# Fitting a minibinder to ribosomal protein uL10

The large ribosomal subunit protein uL10 from Thermotogales presents a helical surface rich in leucine and isoleucine, bordered by charged residues. A binder has to cover the greasy side chains closely while giving its own polar groups either a partner or access to water.

The target sequence: MLTRKQKELLVEELSAIFEKSSLILFSDYKGLNVEQITKLRRKLREKLANGARYRVIKNSVAYLALKKAGYSVDEIEEVFSGPLAILYVEEGDPIEAIKIIYDFSKETKGLPSFKGLYLDGRFFDAEEVENLSKLPSKEQLLAMVVSGVQGPIRGFVNVLSGTLKSLLYALNAIKDKKSE

The starting design, a 76-residue helical minibinder: SEEEEYAFLVALSEYVVREVKEVLGEDLAEEVERKFNKALEKFRKEGESYEEALEDFNEIIADAKRKADEELRRLQ

Computed backbone of the complex, before any changes:
């Protein structure tokens, strides 16, 4: 059990992390063994290096850290019930992280299960994880071009990526409606 | 370089046109393609900067998004 001082320091650390994070994804890790959690962490490290982490965090600590970071966590209190592990992305492409954990869950019989996420400050519930995983990552857009890795991509990110993401989300929603 | 920027813009335009065609149909995809081709011509032949070409692309993509939103509303 953490001392009061240790808890306060952890809340401060996580609050600073969450302020910087483009993705904060809430999951229930129950049913995952150590080998599986290690595999998920390895997949995240391979694509996002130190920019993404998957951590088991006590509900009280996560709640306080997110509240301190300015999130309206009172509206999602159910997230902070039961086992909790958080995938957060401070650096790199949050869509790639969503793709990794979604694909991992499909490979592992639906584990971890999702509780919701914040993407760029906006909350999405658990059922939106699949839709968000369908968006092209920066890496996928790079694979569509012949060369010139950093220059043209940087301009794209600065000007177009938000608008393109919005279009593709709408197109995917239409495809999903038509296949119902 | 300008050649790299042009190649990237061409690839991006082809990707968007394909996605629009698959979901919203040929007529809108042809309209979007014509707008991209015009923007590419401005960049390649009329001296428009890469940043200006990206802004032209942004407008084209935003318009396509508005039409996708209309279709989504109709399906709901």
């Amino acid at each position: 059990m953490l001392t009061r001082k240790q808890k306060e320091l952890l809340v401060e650390e996580l609050s600073a992390i969450f302020e910087k994070s483009s993705l904060i994804l809430f999951s229930d890790y129950k049913g995952l063994n150590v080998e599986q959690i290690t595999k998920l962490r390895r997949k995240l490290r391979e694509k996002l290096a130190n920019g993404a982490r998957y951590r088991v965090i006590k509900n009280s600590v996560a709640y306080l850290a997110l509240k301190k970071a300015g999130y309206s966590v009172d509206e999602i209190e159910e997230v902070f019930s039961g086992p909790l592990a958080i995938l957060y992305v401070e650096e790199g492409d949050p869509i790639e992280a969503i793709k990794i954990i979604y694909d991992f869950s499909k490979e592992t019989k639906g584990l971890p299960s999702f509780k919701g996420l914040y993407l760029d400050g906006r909350f999405f519930d658990a059922e939106e994880v699949e839709n968000l995983s369908k968006l092209p990552s920066k890496e996928q857009l790079l694979a569509m071009v012949v060369s010139g890795v950093q220059g043209p991509i940087r301009g794209f990110v600065n000007v177009l990526s938000g608008t393109l993401k919005s279009l593709l989300y709408a197109l995917n929603a239409i495809k999903d409606k038509k296949s119902e | 370089s300008e050649e790299e920027e042009y190649a990237f813009l061409v690839a991006l335009s082809e990707y968007v046109v394909r996605e629009v065609k698959e979901v919203l149909g040929e007529d809108l995809a042809e309209e979007v393609e014509r707008k991209f081709n015009k923007a590419l011509e401005k960049f390649r032949k009329e001296g428009e900067s890469y940043e200006e070409a990206l802004e032209d692309f942004n407008e084209i993509i935003a318009d396509a998004k508005r039409k996708a939103d209309e279709e989504l509303r109709r399906l709901q």

All structures and binding outcomes here are computed, not measured. At the outset, the binder's first and third helices lie against the target between M144 and K178. Each design makes replacements in the parent sequence, the best one so far, and is compared with it.

## Design 1: L12F/Y15M/E19K/L72T

In short, L12F/Y15M/E19K/L72T moves predicted binding downward. In the parent, binder L12 rests on target F156, Y15 on M144 and L168, E19 on L168, and L72 on A173 and I174. The variant cannot be placed reliably, so its new contacts are unknown and no single replacement can be blamed. The parent stays.

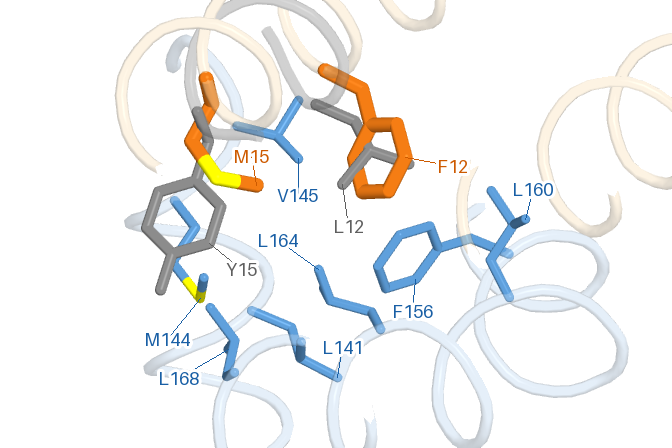
L12F and Y15M near target M144, F156 and L168, with old side chains gray, new ones orange and target residues blue. These views use one predicted model apiece and draw its polar contacts as dashes; some don't hold up in repeat predictions, and the text doesn't count them.

## Design 2: E55R

The E55R variant is expected to keep about the parent's affinity. Glutamate and arginine both just graze target V159 from the binder's third helix. Reversing a charge probably matters little with no charged partner in contact, and the replacement is not kept.

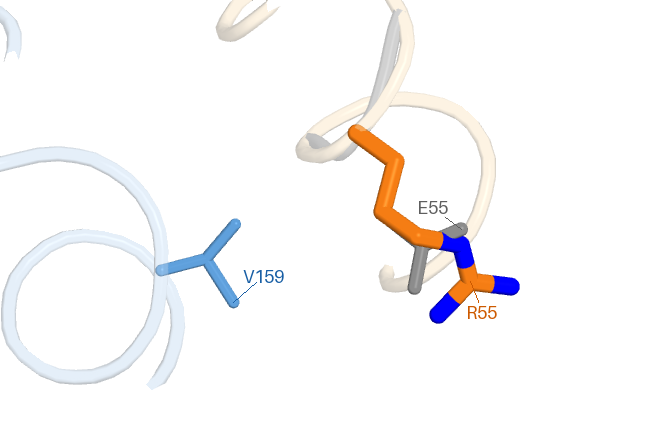
E55R beside target V159, with the old binder laid onto the new pose.

## Design 3: E4D/A64V

Following E4D/A64V, predicted binding is essentially unaltered. Binder E4 originally brushes target G148 and P152, while A64 sits against L167. The variant's position is uncertain, so this is weak evidence that a shorter acid and a branched side chain fit these spots. Neither is carried forward.

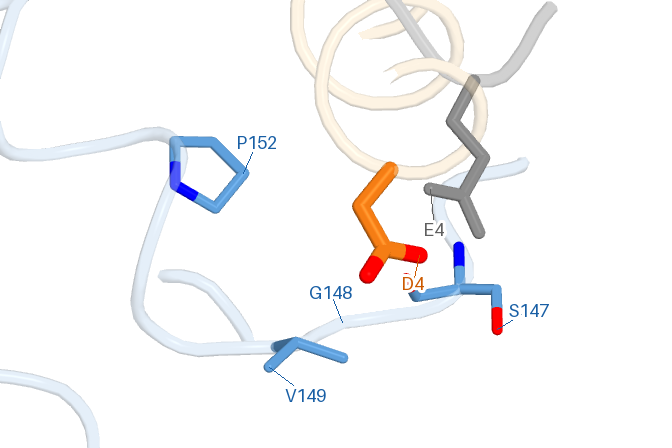
E4D near target S147, G148, V149 and P152.

## Design 4: E4F/A11M

For E4F/A11M, the prediction is strongly favorable. Where glutamate made only glancing contact, binder F4 lies against target N131, K134, L135 and I153. Position 11 leaves target M144 and V145, and its new methionine reaches I95.

The first helix appears to settle differently: binder E5 gains a salt bridge to target R154, while L12 loses its close contact with F156 and Y50 its hydrogen bond to the P152 backbone. Burying two large nonpolar side chains plausibly explains the gain, though their shares cannot be separated. This becomes the parent sequence.

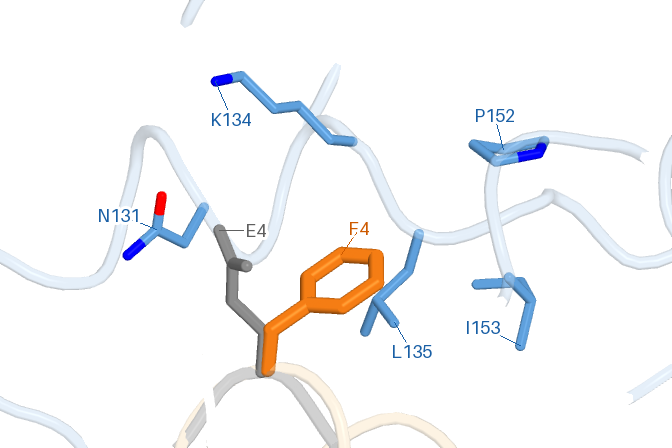
E4F among target N131, K134, L135 and I153, with the old binder laid onto the new pose.

## Design 5: E14D/E19V/V23Q/Y50Q

Given E14D/E19V/V23Q/Y50Q, the binder is predicted to bind far worse. In the parent, binder V23 nestles among target L171, I174 and K175, and Y50 now hydrogen-bonds to the R154 backbone. E14 sits by target D120, and E19 is only lightly engaged. Glutamine may be a poor substitute at 23 or 50, but the model offers no dependable arrangement to check. The set is dropped.

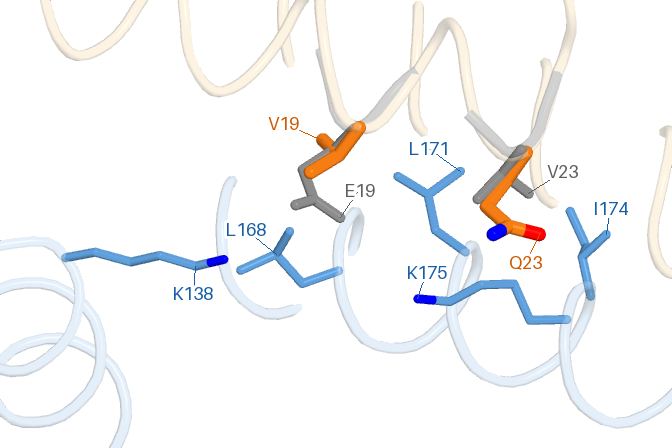
V23Q and E19V near target K138, L171, I174 and K175, with the variant laid onto the earlier design's pose.

## Design 6: L12M/V20G/E55H/K65F

Swapping in L12M/V20G/E55H/K65F leaves a much weaker predicted binder. Of the original residues, only K65 makes firm contact, with target S166 and L167. Glycine at 20 could destabilize the first helix, but that is a guess, since the variant finds no trustworthy placement. The parent stands.

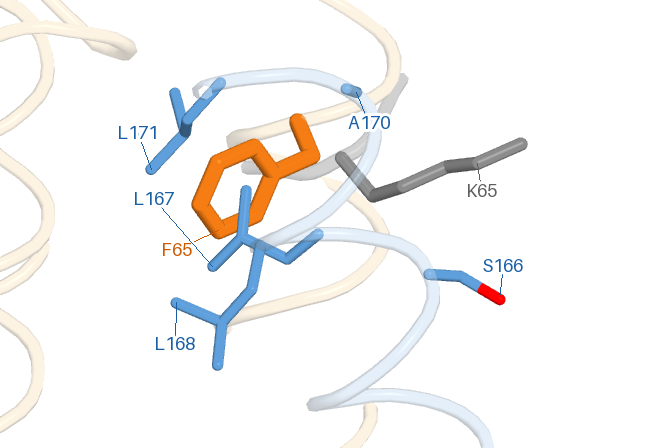
K65F near target S166, L167 and A170, with the variant laid onto the earlier design's pose.

## Design 7: E3G/E41D/E55R/N58K

With E3G/E41D/E55R/N58K, the direction of predicted binding is upward. Glycine removes the binder's E3 carboxylate from beside target E128. In the second helix, D41 forms a salt bridge with target R122, where E41 had no lasting partner. K58 still touches target T163 but gives up asparagine's hydrogen bond to it and the contact with L160. R55 has no steady contact.

Better charge matching is a reasonable explanation, although only E55R has been tried alone, with no clear effect. All four enter the parent sequence.

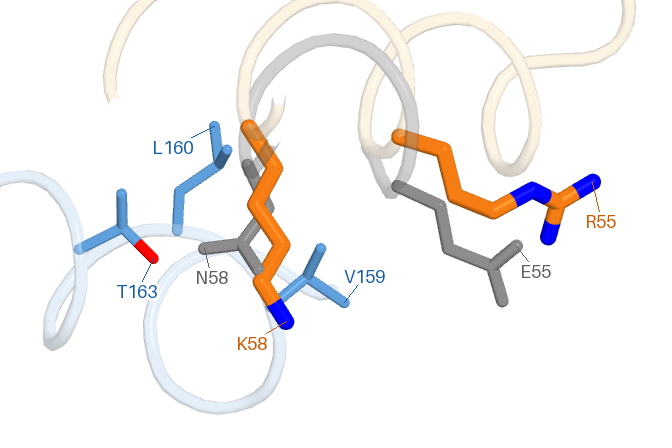
N58K and E55R near target V159, L160 and T163.

## Design 8: Y50F

The Y50F variant is predicted to lose affinity. Binder Y50 leans on target R154 and hydrogen-bonds to its backbone. Phenylalanine lacks the hydroxyl and lies against I153 instead, and the salt bridge from binder D41 to target R122 also disappears. The hydroxyl probably helps hold the binder in register, so tyrosine stays.

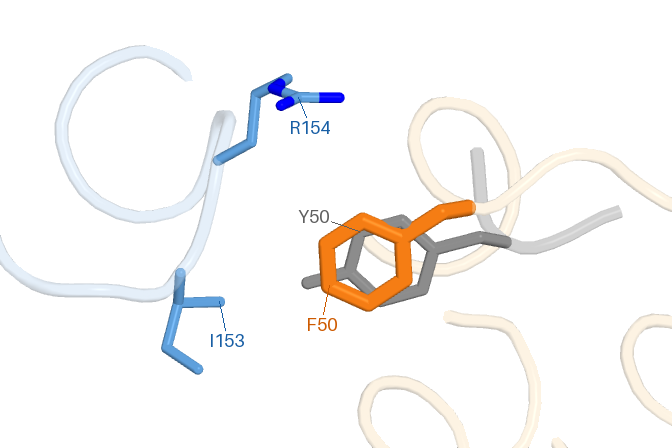
Y50F beside target I153 and R154.

## Design 9: F8L

Following F8L, modelled binding is sharply reduced. Binder F8 fits among target P136, L141, I153 and F156. Leucine keeps most of these neighbors, trading P136 for L135, but binder E5 and Y50 lose their polar links to target R154. The smaller side chain may fill this hollow less well and let the binder shift. F8 is retained.

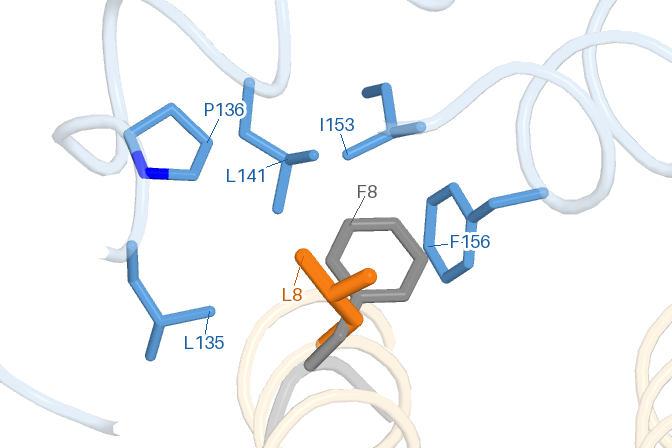
F8L among target L135, P136, L141, I153 and F156.

## Design 10: R18M/Y50H/F57Y/A62G

R18M/Y50H/F57Y/A62G is computed to be strongly unfavorable. Binder H50 moves to target F156 without tyrosine's backbone hydrogen bond, and the E5 salt bridge to target R154 is lost. Y57 still meets target L160, and position 62 still skims T163. M18 removes a positive charge near target K138, yet any benefit is outweighed. The result echoes Y50F, though the other replacements may contribute. None is kept.

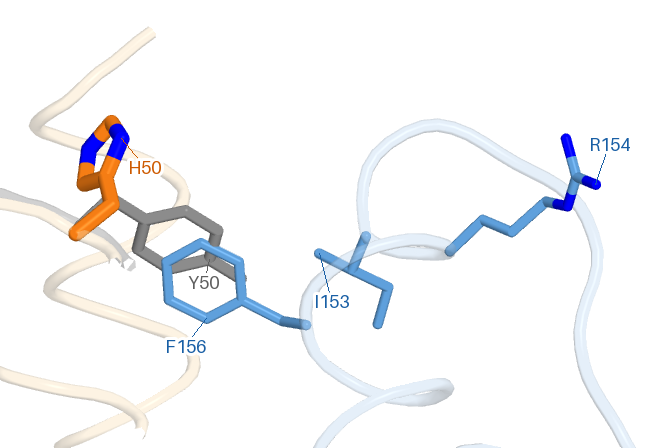
Y50H near target I153, R154 and F156.

## Design 11: I61W

If the binder is given I61W, it is expected to bind far worse. Binder I61 rests on target T163 and L167, and tryptophan extends that contact to L160 and L164. Binder E19 and E22 gain salt bridges to target K175, but the links from E5 and Y50 to R154 and from D41 to R122 all break. The bulky ring seems to push the binder out of register. Isoleucine remains.

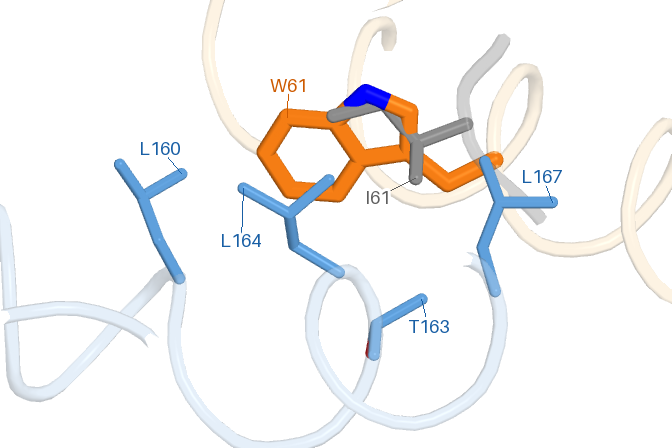
I61W against target L160, T163, L164 and L167.

## Design 12: E14F

Swapping in E14F makes a much stronger predicted binder. Binder E14 presses against target D120, placing two negative charges together. Phenylalanine removes that pairing and spreads over target S22, P94 and D120. Nearby, binder V10 gains contact with target L119, and M11 with L135 and P136. Relief of repulsion and added nonpolar contact probably both help. This is the new parent sequence.

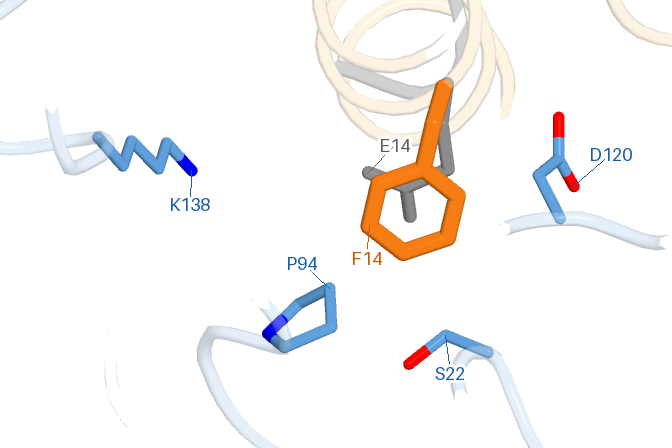
E14F with target S22, P94, D120 and K138.

## Design 13: S13H/I61H

The predicted effect of S13H/I61H on binding is downward. Binder H13 hydrogen-bonds to target D120, which serine hardly reached. H61 keeps target L167 but leaves T163 for L160 and L164. Placing a polar ring among leucines may cost more than the new hydrogen bond returns, although the two effects are not isolated. Both replacements are discarded.

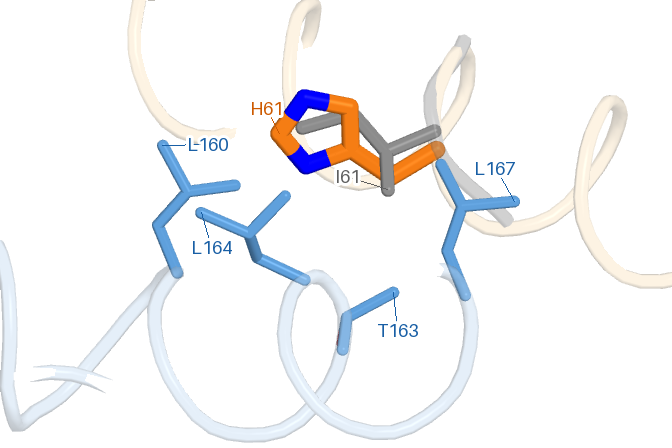
I61H near target L160, T163, L164 and L167.

## Design 14: E5L

The E5L variant is predicted to lose a great deal of affinity. Leucine cannot form binder E5's salt bridge with target R154 and settles on F156 instead. Binder Y50 loses its hydrogen bond to R154, and F4 and F8 change partners. The charge pair appears to orient the first helix in a way that extra nonpolar contact cannot, so E5 stays.

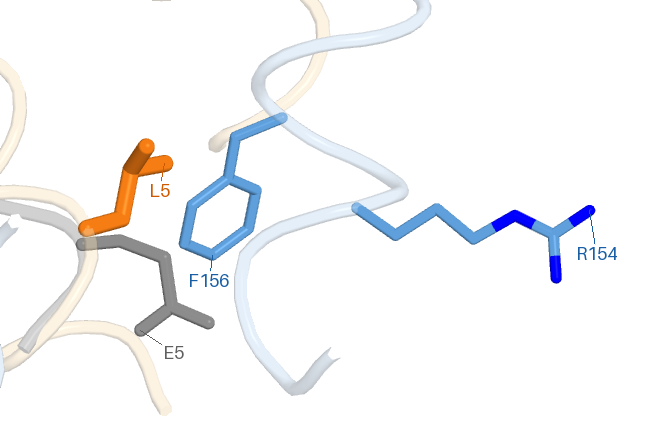
E5L beside target R154 and F156.

## Design 15: M11L

Following M11L, computed binding is about the same. Leucine preserves methionine's contacts with target I95 and L135 and gives up P136, which binder F8 picks up. Either nonpolar side chain seems adequate here, and the parent keeps methionine.

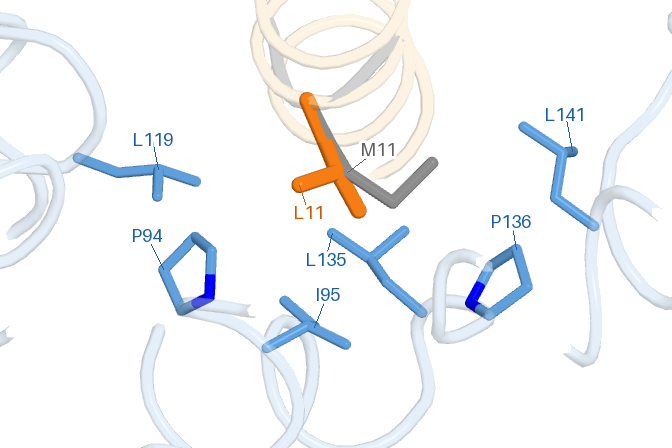
M11L near target I95, L135 and P136.

## Design 16: F14M

For F14M, the prediction is no appreciable effect. Methionine covers target P94 and D120 as phenylalanine does, while S22 now hydrogen-bonds to binder R18. This suggests that position 14 needs an uncharged side chain of some size, not necessarily a ring. The parent keeps F14.

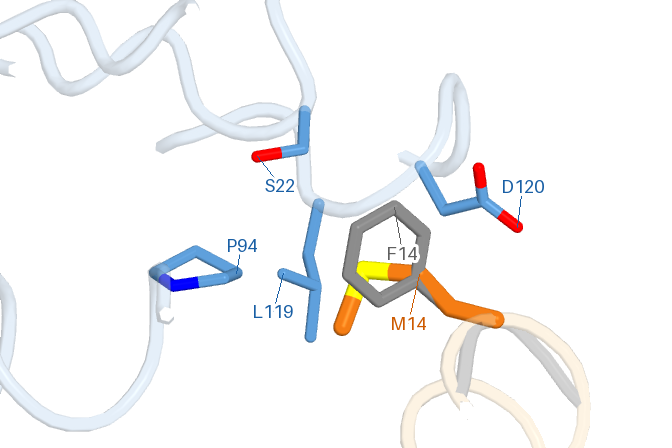
F14M near target S22, P94 and D120.

## Design 17: L72F

Given L72F, the binder is expected to bind much as before. Near the end of the third helix, leucine touches target A173 and I174, and phenylalanine adds K177. The extra contact, perhaps too exposed to matter, brings no clear gain, and L72 remains.

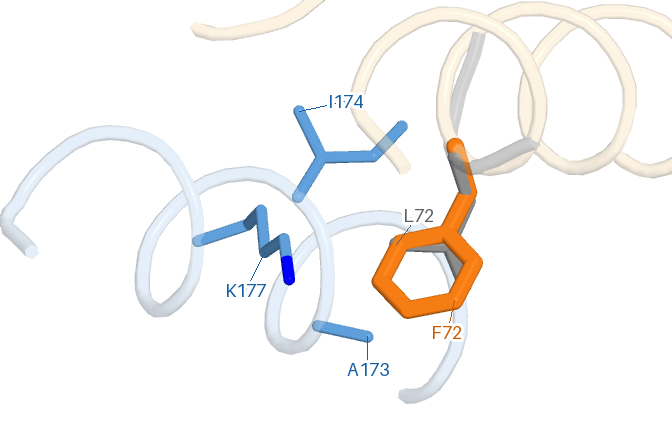
L72F against target A173, I174 and K177.

## Design 18: M11L/F14E/I61L/L72A

Swapping in M11L/F14E/I61L/L72A leaves a far weaker predicted binder. Binder E14 again crowds target D120 with a like charge and loses S22 and P94. L61 trades target L167 for L164, A72 retains only I174, and L11 keeps I95 and L135. Since M11L alone is neutral and F14E undoes a large gain, position 14 is the leading suspect, though 61 and 72 may add to the loss. The parent is unchanged.

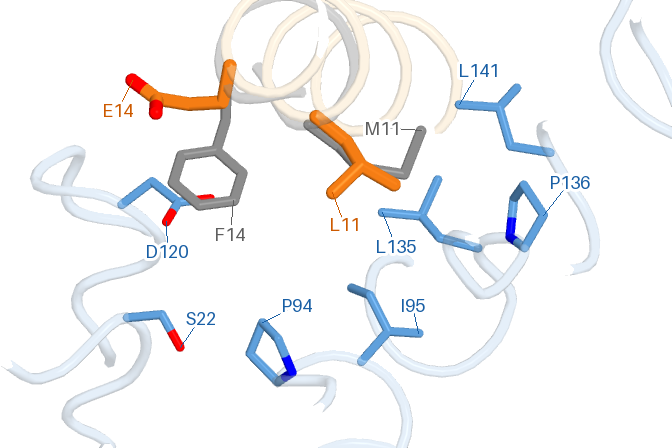
M11L and F14E near target S22, P94, I95, D120 and L135.

## What this target wants

The best sequence overall is design 12, which carries E3G/E4F/A11M/E14F/E41D/E55R/N58K. It is predicted to bind far better than the start, with a confidently modelled interface.

The final sequence: SEGFEYAFLVMLSFYVVREVKEVLGEDLAEEVERKFNKALDKFRKEGESYEEALRDFKEIIADAKRKADEELRRLQ

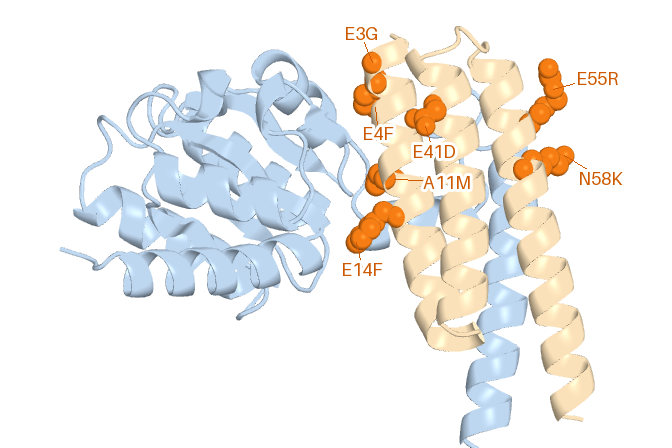
The whole final complex, with the target pale blue, the binder pale orange and side chains that differ from the start as orange spheres.

The predictions favor a first helix with a substantial nonpolar face. Binder F4 covers target L135 and I153, and F8 sits by L141 and F156, where leucine is a poor substitute. Position 11 accepts methionine or leucine against target I95. Position 14 accepts phenylalanine or methionine over target P94, but should avoid an acid beside D120.

They also favor specific polar anchors around target R154: glutamate at binder position 5 for the salt bridge, and tyrosine at 50 for the backbone hydrogen bond. Binder D41 pairing with target R122 may help too, though it was never tested alone.

Along the target's L160 to I174 stretch, the best model keeps a nonpolar strip formed by binder V23, L54, F57, I61 and L72. Isoleucine is the safest choice at 61, where tryptophan is strongly disfavored. Position 72 tolerates phenylalanine, and 55 tolerates either charge. Above all, the predictions argue against adding bulk or nonpolar contact at the expense of the anchors on R154.